Reading a nanobody interface on a HigA antitoxin

The surface this nanobody covers is a patch of helices and loops, where oily side chains sit beside polar groups and exposed backbone. It belongs to a HigA family addiction module antidote protein from Pseudomonadota. None of these binders has been made or assayed; structures and binding effects alike are computed.

Target sequence: MMHNPPHPGELLRDEVIGALDLSVTEAASRLAMSRVALSRVLNGKAGISPDLAVRLEQAGASTARAWLAMQANYDLWCAMQHKQPPVRRLQDATDETGTADAYGHA

Starting nanobody: QVQLVQSGGGLVQAGGSLRLSCAASVRLLSIIPMGWYRQAPGKQRELVADILFASYINYADSGKGRFTISRDNAKNTVYLQMNRLKPEDTAVYYCHADLGARRGGEAWGQGTQVTVSS

Predicted starting complex, target first:
């Protein structure tokens, strides 16, 4: 997994929209979405939805699968940067549950 | 319609290096996903590396740290630099581009044999 991946909206802003010298208003019009909604994505305040990913492919900007993979990588990295509450294994390991320190030490 | 023409490959001793090249027949946008796969005899084809942007690259664990994918957009060419080769890297290597369903799906190169002797 990539360390500290960029938000895919930043790639859309810089590698697609900026490279084509489009205004945010014009890009939003072509992608059939509001300027406000697109701006949130480009500024990293909203993710690339599956609907937007499909529209980007239809508009000739990479593939929907690529945009969704980039979004998933970003989201996973963010989740890994903060503590999760204590969780228990969904399947007990019969041979590893024999010591108190195997799972309860924290 | 899009054709990927590979070059490079061959026989090399363990520890050696090779660079594979893959040139597209038409200009591909720098945002088109491209990559390298490999298939050893009797095994399934597996991803080696892919590149979406210069700053967005994925490597399979088997080659991580030894292999480097890069793209020269001016030449419509993607490269795979393979260092510190091992016998288990022996396979046919395939270049790949994901053009999306509306541009004809996927394109594959013809394959190039890489053989690493111990």
């Amino acid at each position: 997994m990539m360390h500290n991946p960029p938000h895919p909206g930043e790639l859309l802003r810089d590698e697609v929209i900026g490279a084509l010298d489009l205004s945010v208003t014009e890009a939003a019009s072509r992608l059939a979405m509001s300027r406000v909604a697109l701006s949130r994505v480009l500024n990293g305040k909203a993710g690339i939805s599956p609907d937007l990913a499909v529209r980007l492919e239809q508009a000739g900007a990479s593939t929907a699968r690529a945009w969704l993979a980039m979004q998933a990588n970003y989201d996973l990295w963010c989740a890994m940067q903060h503590k999760q509450p204590p969780v228990r294994r969904l399947q007990d390991a019969t041979d590893e549950t024999g010591t108190a320190d195997a799972y309860g030490h924290a | 319609q899009v054709q990927l023409v590979q070059s490079g490959g061959g026989l090399v001793q363990a520890g050696g290096s090779l660079r594979l090249s893959c040139a597209a027949s038409v200009r591909l946008l720098s945002i088109i996903p491209m990559g390298w796969y490999r298939q050893a005899p009797g095994k399934q084809r597996e991803l080696v590396a892919d590149i979406l942007f210069a700053s967005y690259i994925n490597y399979a664990d088997s080659g991580k740290g030894r292999f480097t994918i890069s793209r020269d957009n001016a030449k419509n060419t993607v490269y795979l630099q393979m260092n510190r080769l091992k016998p288990e890297d022996t396979a046919v290597y395939y270049c790949h581009a994901d053009l999306g369903a509306r541009r004809g799906g996927e394109a594959w190169g013809q394959g190039t044999q890489v053989t690493v002797s111990s």

Numbering runs sequentially along each chain, without antibody conventions. At the start, the binder's CDR1 meets target A61, S62 and T63, its CDR2 lies across the area around target L11 and M70, and its CDR3 reaches target E57, Q58 and T63. Each mutant is built on, and compared with, the best design so far.

What is G100E likely to do to binding? Likely very little, and it is not kept. The binder's CDR3 glycine only grazes target E57 and T63, while the glutamate rests against E57. Binder D98 gains a hydrogen bond to target T63, but binder R102 loses its packing with target Q58, so gains and losses may cancel.

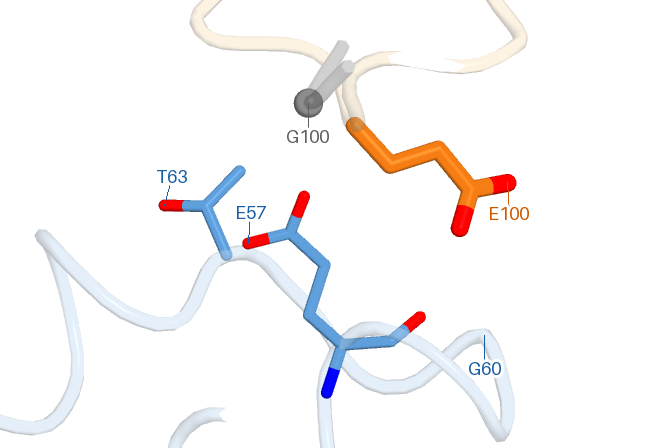
G100E near target E57, G60 and T63, with the old side chain gray, the new one orange and target residues blue. Only one of the repeated predictions is pictured each time, with dashes for its possible hydrogen bonds; the discussion ignores those that don't recur across predictions.

Is the I31S, F53S mutant predicted to bind worse? Yes, worse, and it is dropped. Binder I31 leans on target A61 and bonds through its backbone to S62, while binder F53 covers target L11, E15, W67 and M70. With serines at both positions, the complex cannot be placed reliably. Lost hydrophobic contact is a plausible cause, but this mutant cannot separate the two changes.

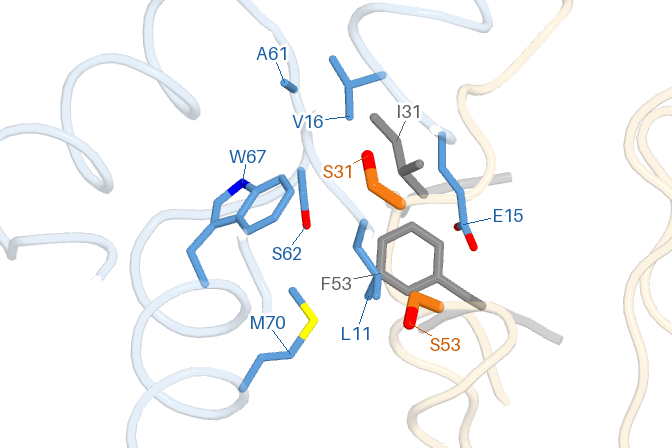
I31S and F53S with target L11, E15, A61, S62, W67 and M70.

Does I31N make the nanobody a weaker binder in the model? Not weaker; stronger, in fact, and it becomes the best design so far. Asparagine gives up isoleucine's contact with target A61 but keeps the backbone hydrogen bond to S62, and binder D98 gains a hydrogen bond to target T63. This CDR1 position apparently needs no oily side chain.

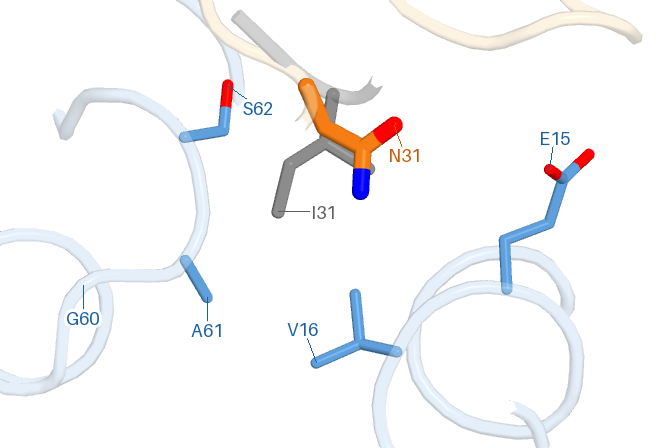
I31N beside target G60, A61 and S62.

What is R103W likely to do to binding? Likely nothing much, so arginine stays. Neither side chain holds a lasting contact with the target from this CDR3 position. Binder S30 gains a backbone hydrogen bond with target G60, without evident benefit.

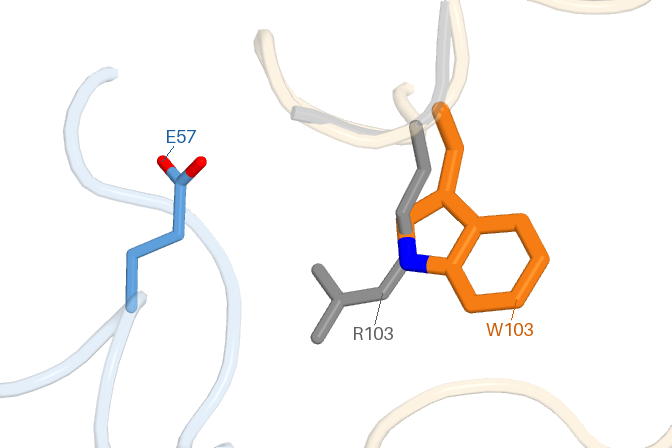
R103W with target E57.

Is the L52I mutant expected to bind worse? No, better, and the change is carried forward. In CDR2, leucine touches target A66 and M70, whereas isoleucine keeps only M70, and binder I32 now settles against target S62. Isoleucine branches closer to the backbone, which may seat the neighboring loops better, though the contacts do not establish that.

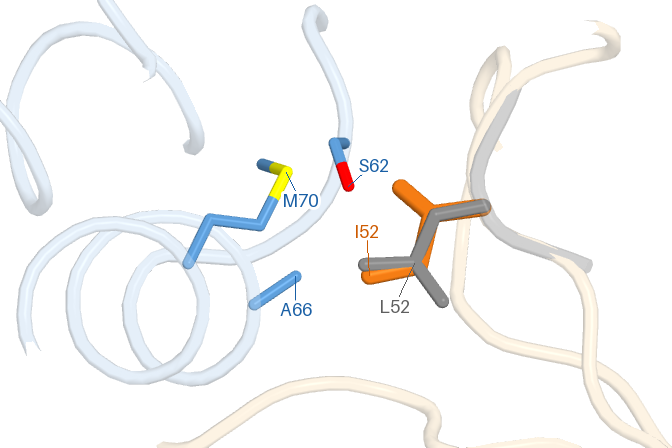
L52I with target S62, A66 and M70.

Would L99I make this a weaker binder, by prediction? Not weaker, just about equivalent, and it is not adopted here. Both side chains merely brush target T63 from CDR3, so their difference in shape probably has little to act on.

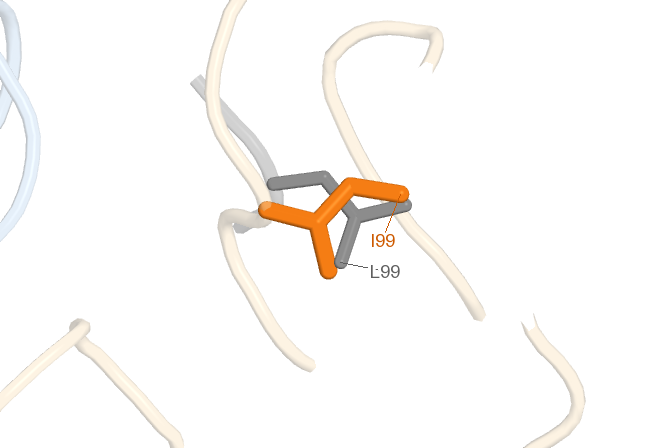
L99I, with no target residue close enough to be drawn.

What are P33H and I57T together likely to do to binding? Likely diminish it greatly, and both are discarded. The binder's proline sits against target T63 and A66, but histidine finds no stable contact. Binder N31 gains contacts along target G60 to S62, while binder S30 loses its backbone bond to S62 and binder I32 leaves S62 and T63. Binder position 57 only skims target M2 either way, so suspicion falls on P33H, though it is not tested alone.

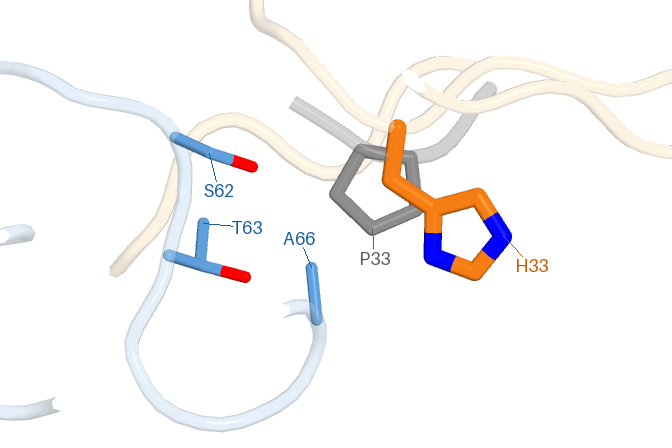
P33H with target S62, T63 and A66.

Is the N31L, I52W mutant predicted to bind worse? Yes, worse, and neither change survives. Leucine retains a backbone bond to target S62, and tryptophan extends from target M70 to A66 and A69. The backbones of binder A54 and S55 gain hydrogen bonds to target E15, but binder S30 and I32 lose their hold on target S62, and I32 on T63 too. The bulky ring may displace CDR1, or leucine may suit position 31 poorly.

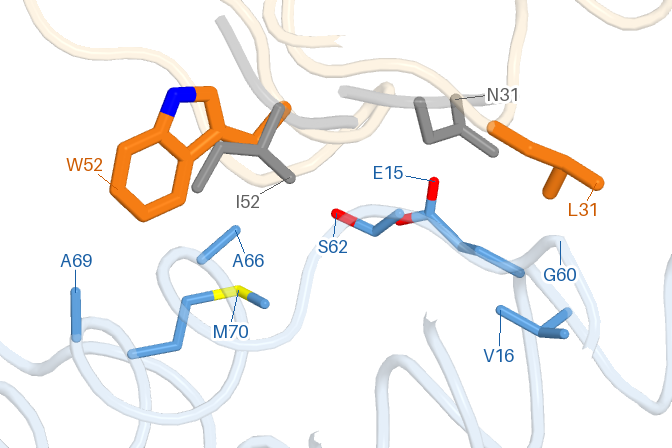
N31L and I52W with target E15, S62, A66, A69 and M70.

Does P33M leave a weaker binder in the model? Yes, a far weaker one, so proline stays. Methionine keeps the contact with target A66 but loses T63. As in the histidine mutant, binder N31 gains contacts along target G60 to S62 while binder S30 and I32 lose theirs. The repeated pattern suggests that proline's compact, rigid ring both fits here and holds CDR1 in shape.

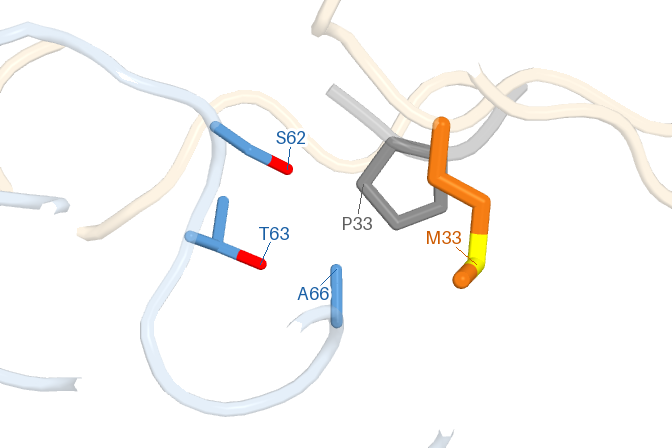
P33M with target S62, T63 and A66.

What is S30W likely to do to binding? Likely diminish it, and serine is retained. Tryptophan preserves this CDR1 position's backbone hydrogen bond with target S62 and adds packing against target L20. The contacts do not explain the loss, although so large a ring may be awkward to accommodate.

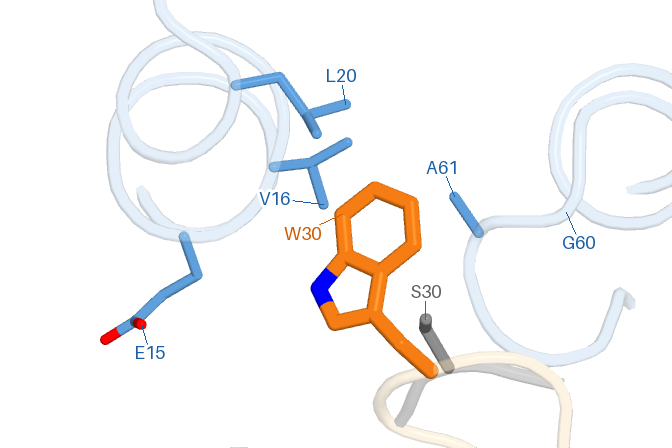
S30W with target E15, V16, L20, G60 and A61.

Is the R102E mutant expected to bind worse? No, about equally, and it is set aside. The binder's arginine now has only glancing contact with target E57 and Q58, and glutamate with E57 alone. That reversing the charge matters so little argues against an important salt bridge here.

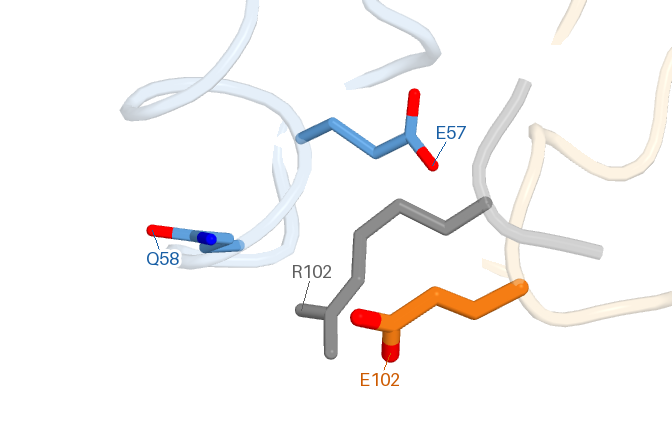
R102E near target E57 and Q58.

Would Y56S make this a weaker binder, by prediction? Yes, much weaker, and it is rejected. The CDR2 tyrosine nestles among target M2, P6, L11 and M70 and hydrogen-bonds to N73, whereas serine scarcely reaches L11. Serine has a hydroxyl too, but presumably lacks the ring needed to cover the oily surface and carry that group to N73.

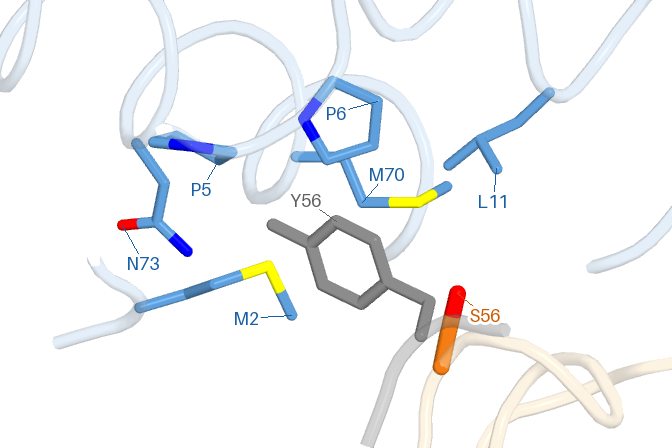
Y56S with target M2, P5, P6, L11, M70 and N73.

What are I32N and L99I together likely to do to binding? Likely enhance it, and this mutant becomes the best design so far. Binder I32 presses against target S62 and T63, while asparagine touches them only lightly. Binder L29 now meets target S62, and binder S30 gains a backbone bond with target G60. L99I still just brushes target T63 and was neutral alone, so I32N probably drives the gain, perhaps by letting CDR1 settle along the polar target loop.

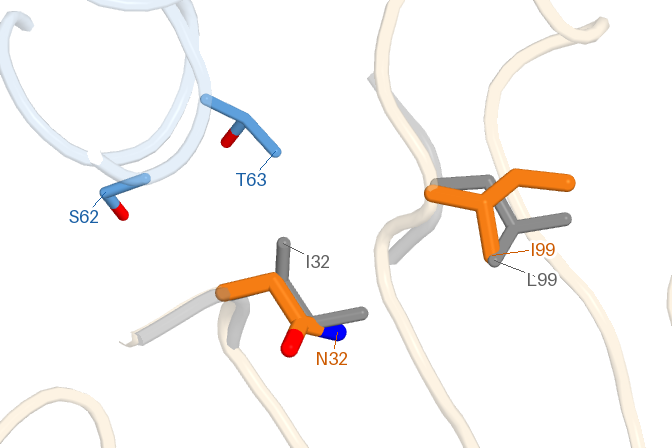
I32N and L99I with target S62 and T63.

Is the F53L mutant predicted to bind worse? Yes, far worse, so phenylalanine remains. Its ring spans target L11, E15, V16, W67 and M70, and leucine loses the packing with E15 and V16. Binder A54 and S55 gain backbone bonds to target E15 and binder N31 leans on target S62, but binder L29 loses S62 and binder S30 loses its bonds with G60 and S62. Hydrophobicity alone seems insufficient, and the broad ring may also position the binder so that CDR1 fits.

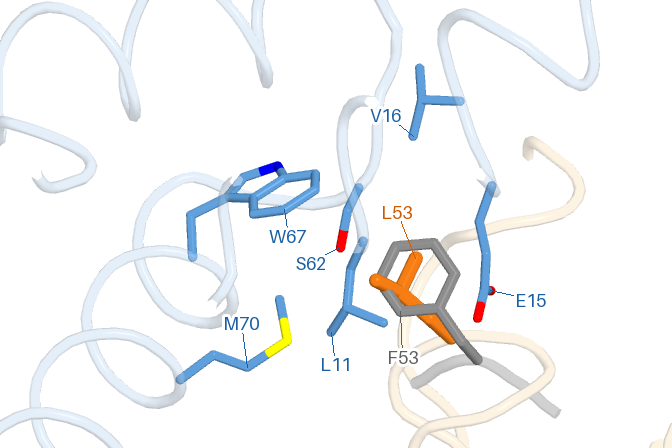
F53L with target L11, E15, V16, S62, W67 and M70.

Do L29Y and I99L make a weaker binder in the model? Yes, a weaker one, and neither is kept. Binder L29 lies against target E57, G60 and S62, but tyrosine only grazes G60, a loss that renewed contact between binder I52 and target A66 apparently cannot offset. Position 99 remains marginal at target T63, and its two residues were interchangeable earlier, so L29Y is the likelier cause.

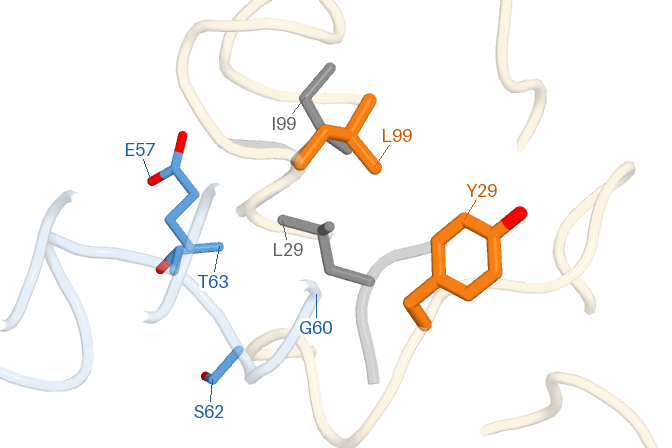
L29Y and I99L with target E57, G60, S62 and T63.

What is S55T likely to do to binding? Likely next to nothing, and serine stays. Both small polar side chains sit at the edge of the CDR2 contact, just skimming target L11 and E15, so the extra methyl group seems to find nothing to fill.

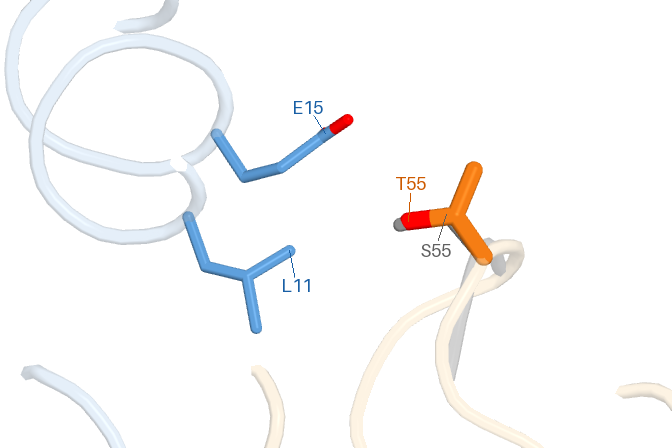
S55T near target L11 and E15.

The best design overall carries I31N, I32N, L52I and L99I. It is predicted to bind far better than the starting nanobody, and its interface is modelled with confidence.

Final nanobody: QVQLVQSGGGLVQAGGSLRLSCAASVRLLSNNPMGWYRQAPGKQRELVADIIFASYINYADSGKGRFTISRDNAKNTVYLQMNRLKPEDTAVYYCHADIGARRGGEAWGQGTQVTVSS

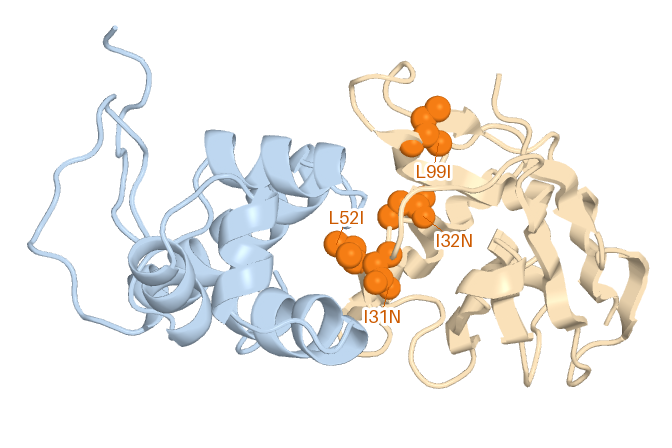
The whole final complex, with the target pale blue, the binder pale orange and the side chains that differ from the start as orange spheres.

For this target, the predictions favor aromatic rings in CDR2: F53 over target L11, E15, V16, W67 and M70, and Y56 among target M2, P6, L11 and M70, bonding to N73. Beside them, isoleucine at binder position 52 suits target M70. In CDR1 they favor leucine at 29, a small serine at 30 and polar asparagines at 31 and 32, with S30 and N31 bonding through their backbones to the target's G60 to S62 loop, and a rigid P33 against target T63 and A66. In CDR3, D98 hydrogen-bonds to target T63 and the A101 backbone to target E57, though neither was varied.

Binder positions 55, 99, 100, 102 and 103 tolerate the changes tried without clear gain. The predictions argue against shrinking either aromatic anchor, replacing the proline, or putting bulky rings at 29, 30 or possibly 52, since extra contact in one place need not improve the fit of the whole interface.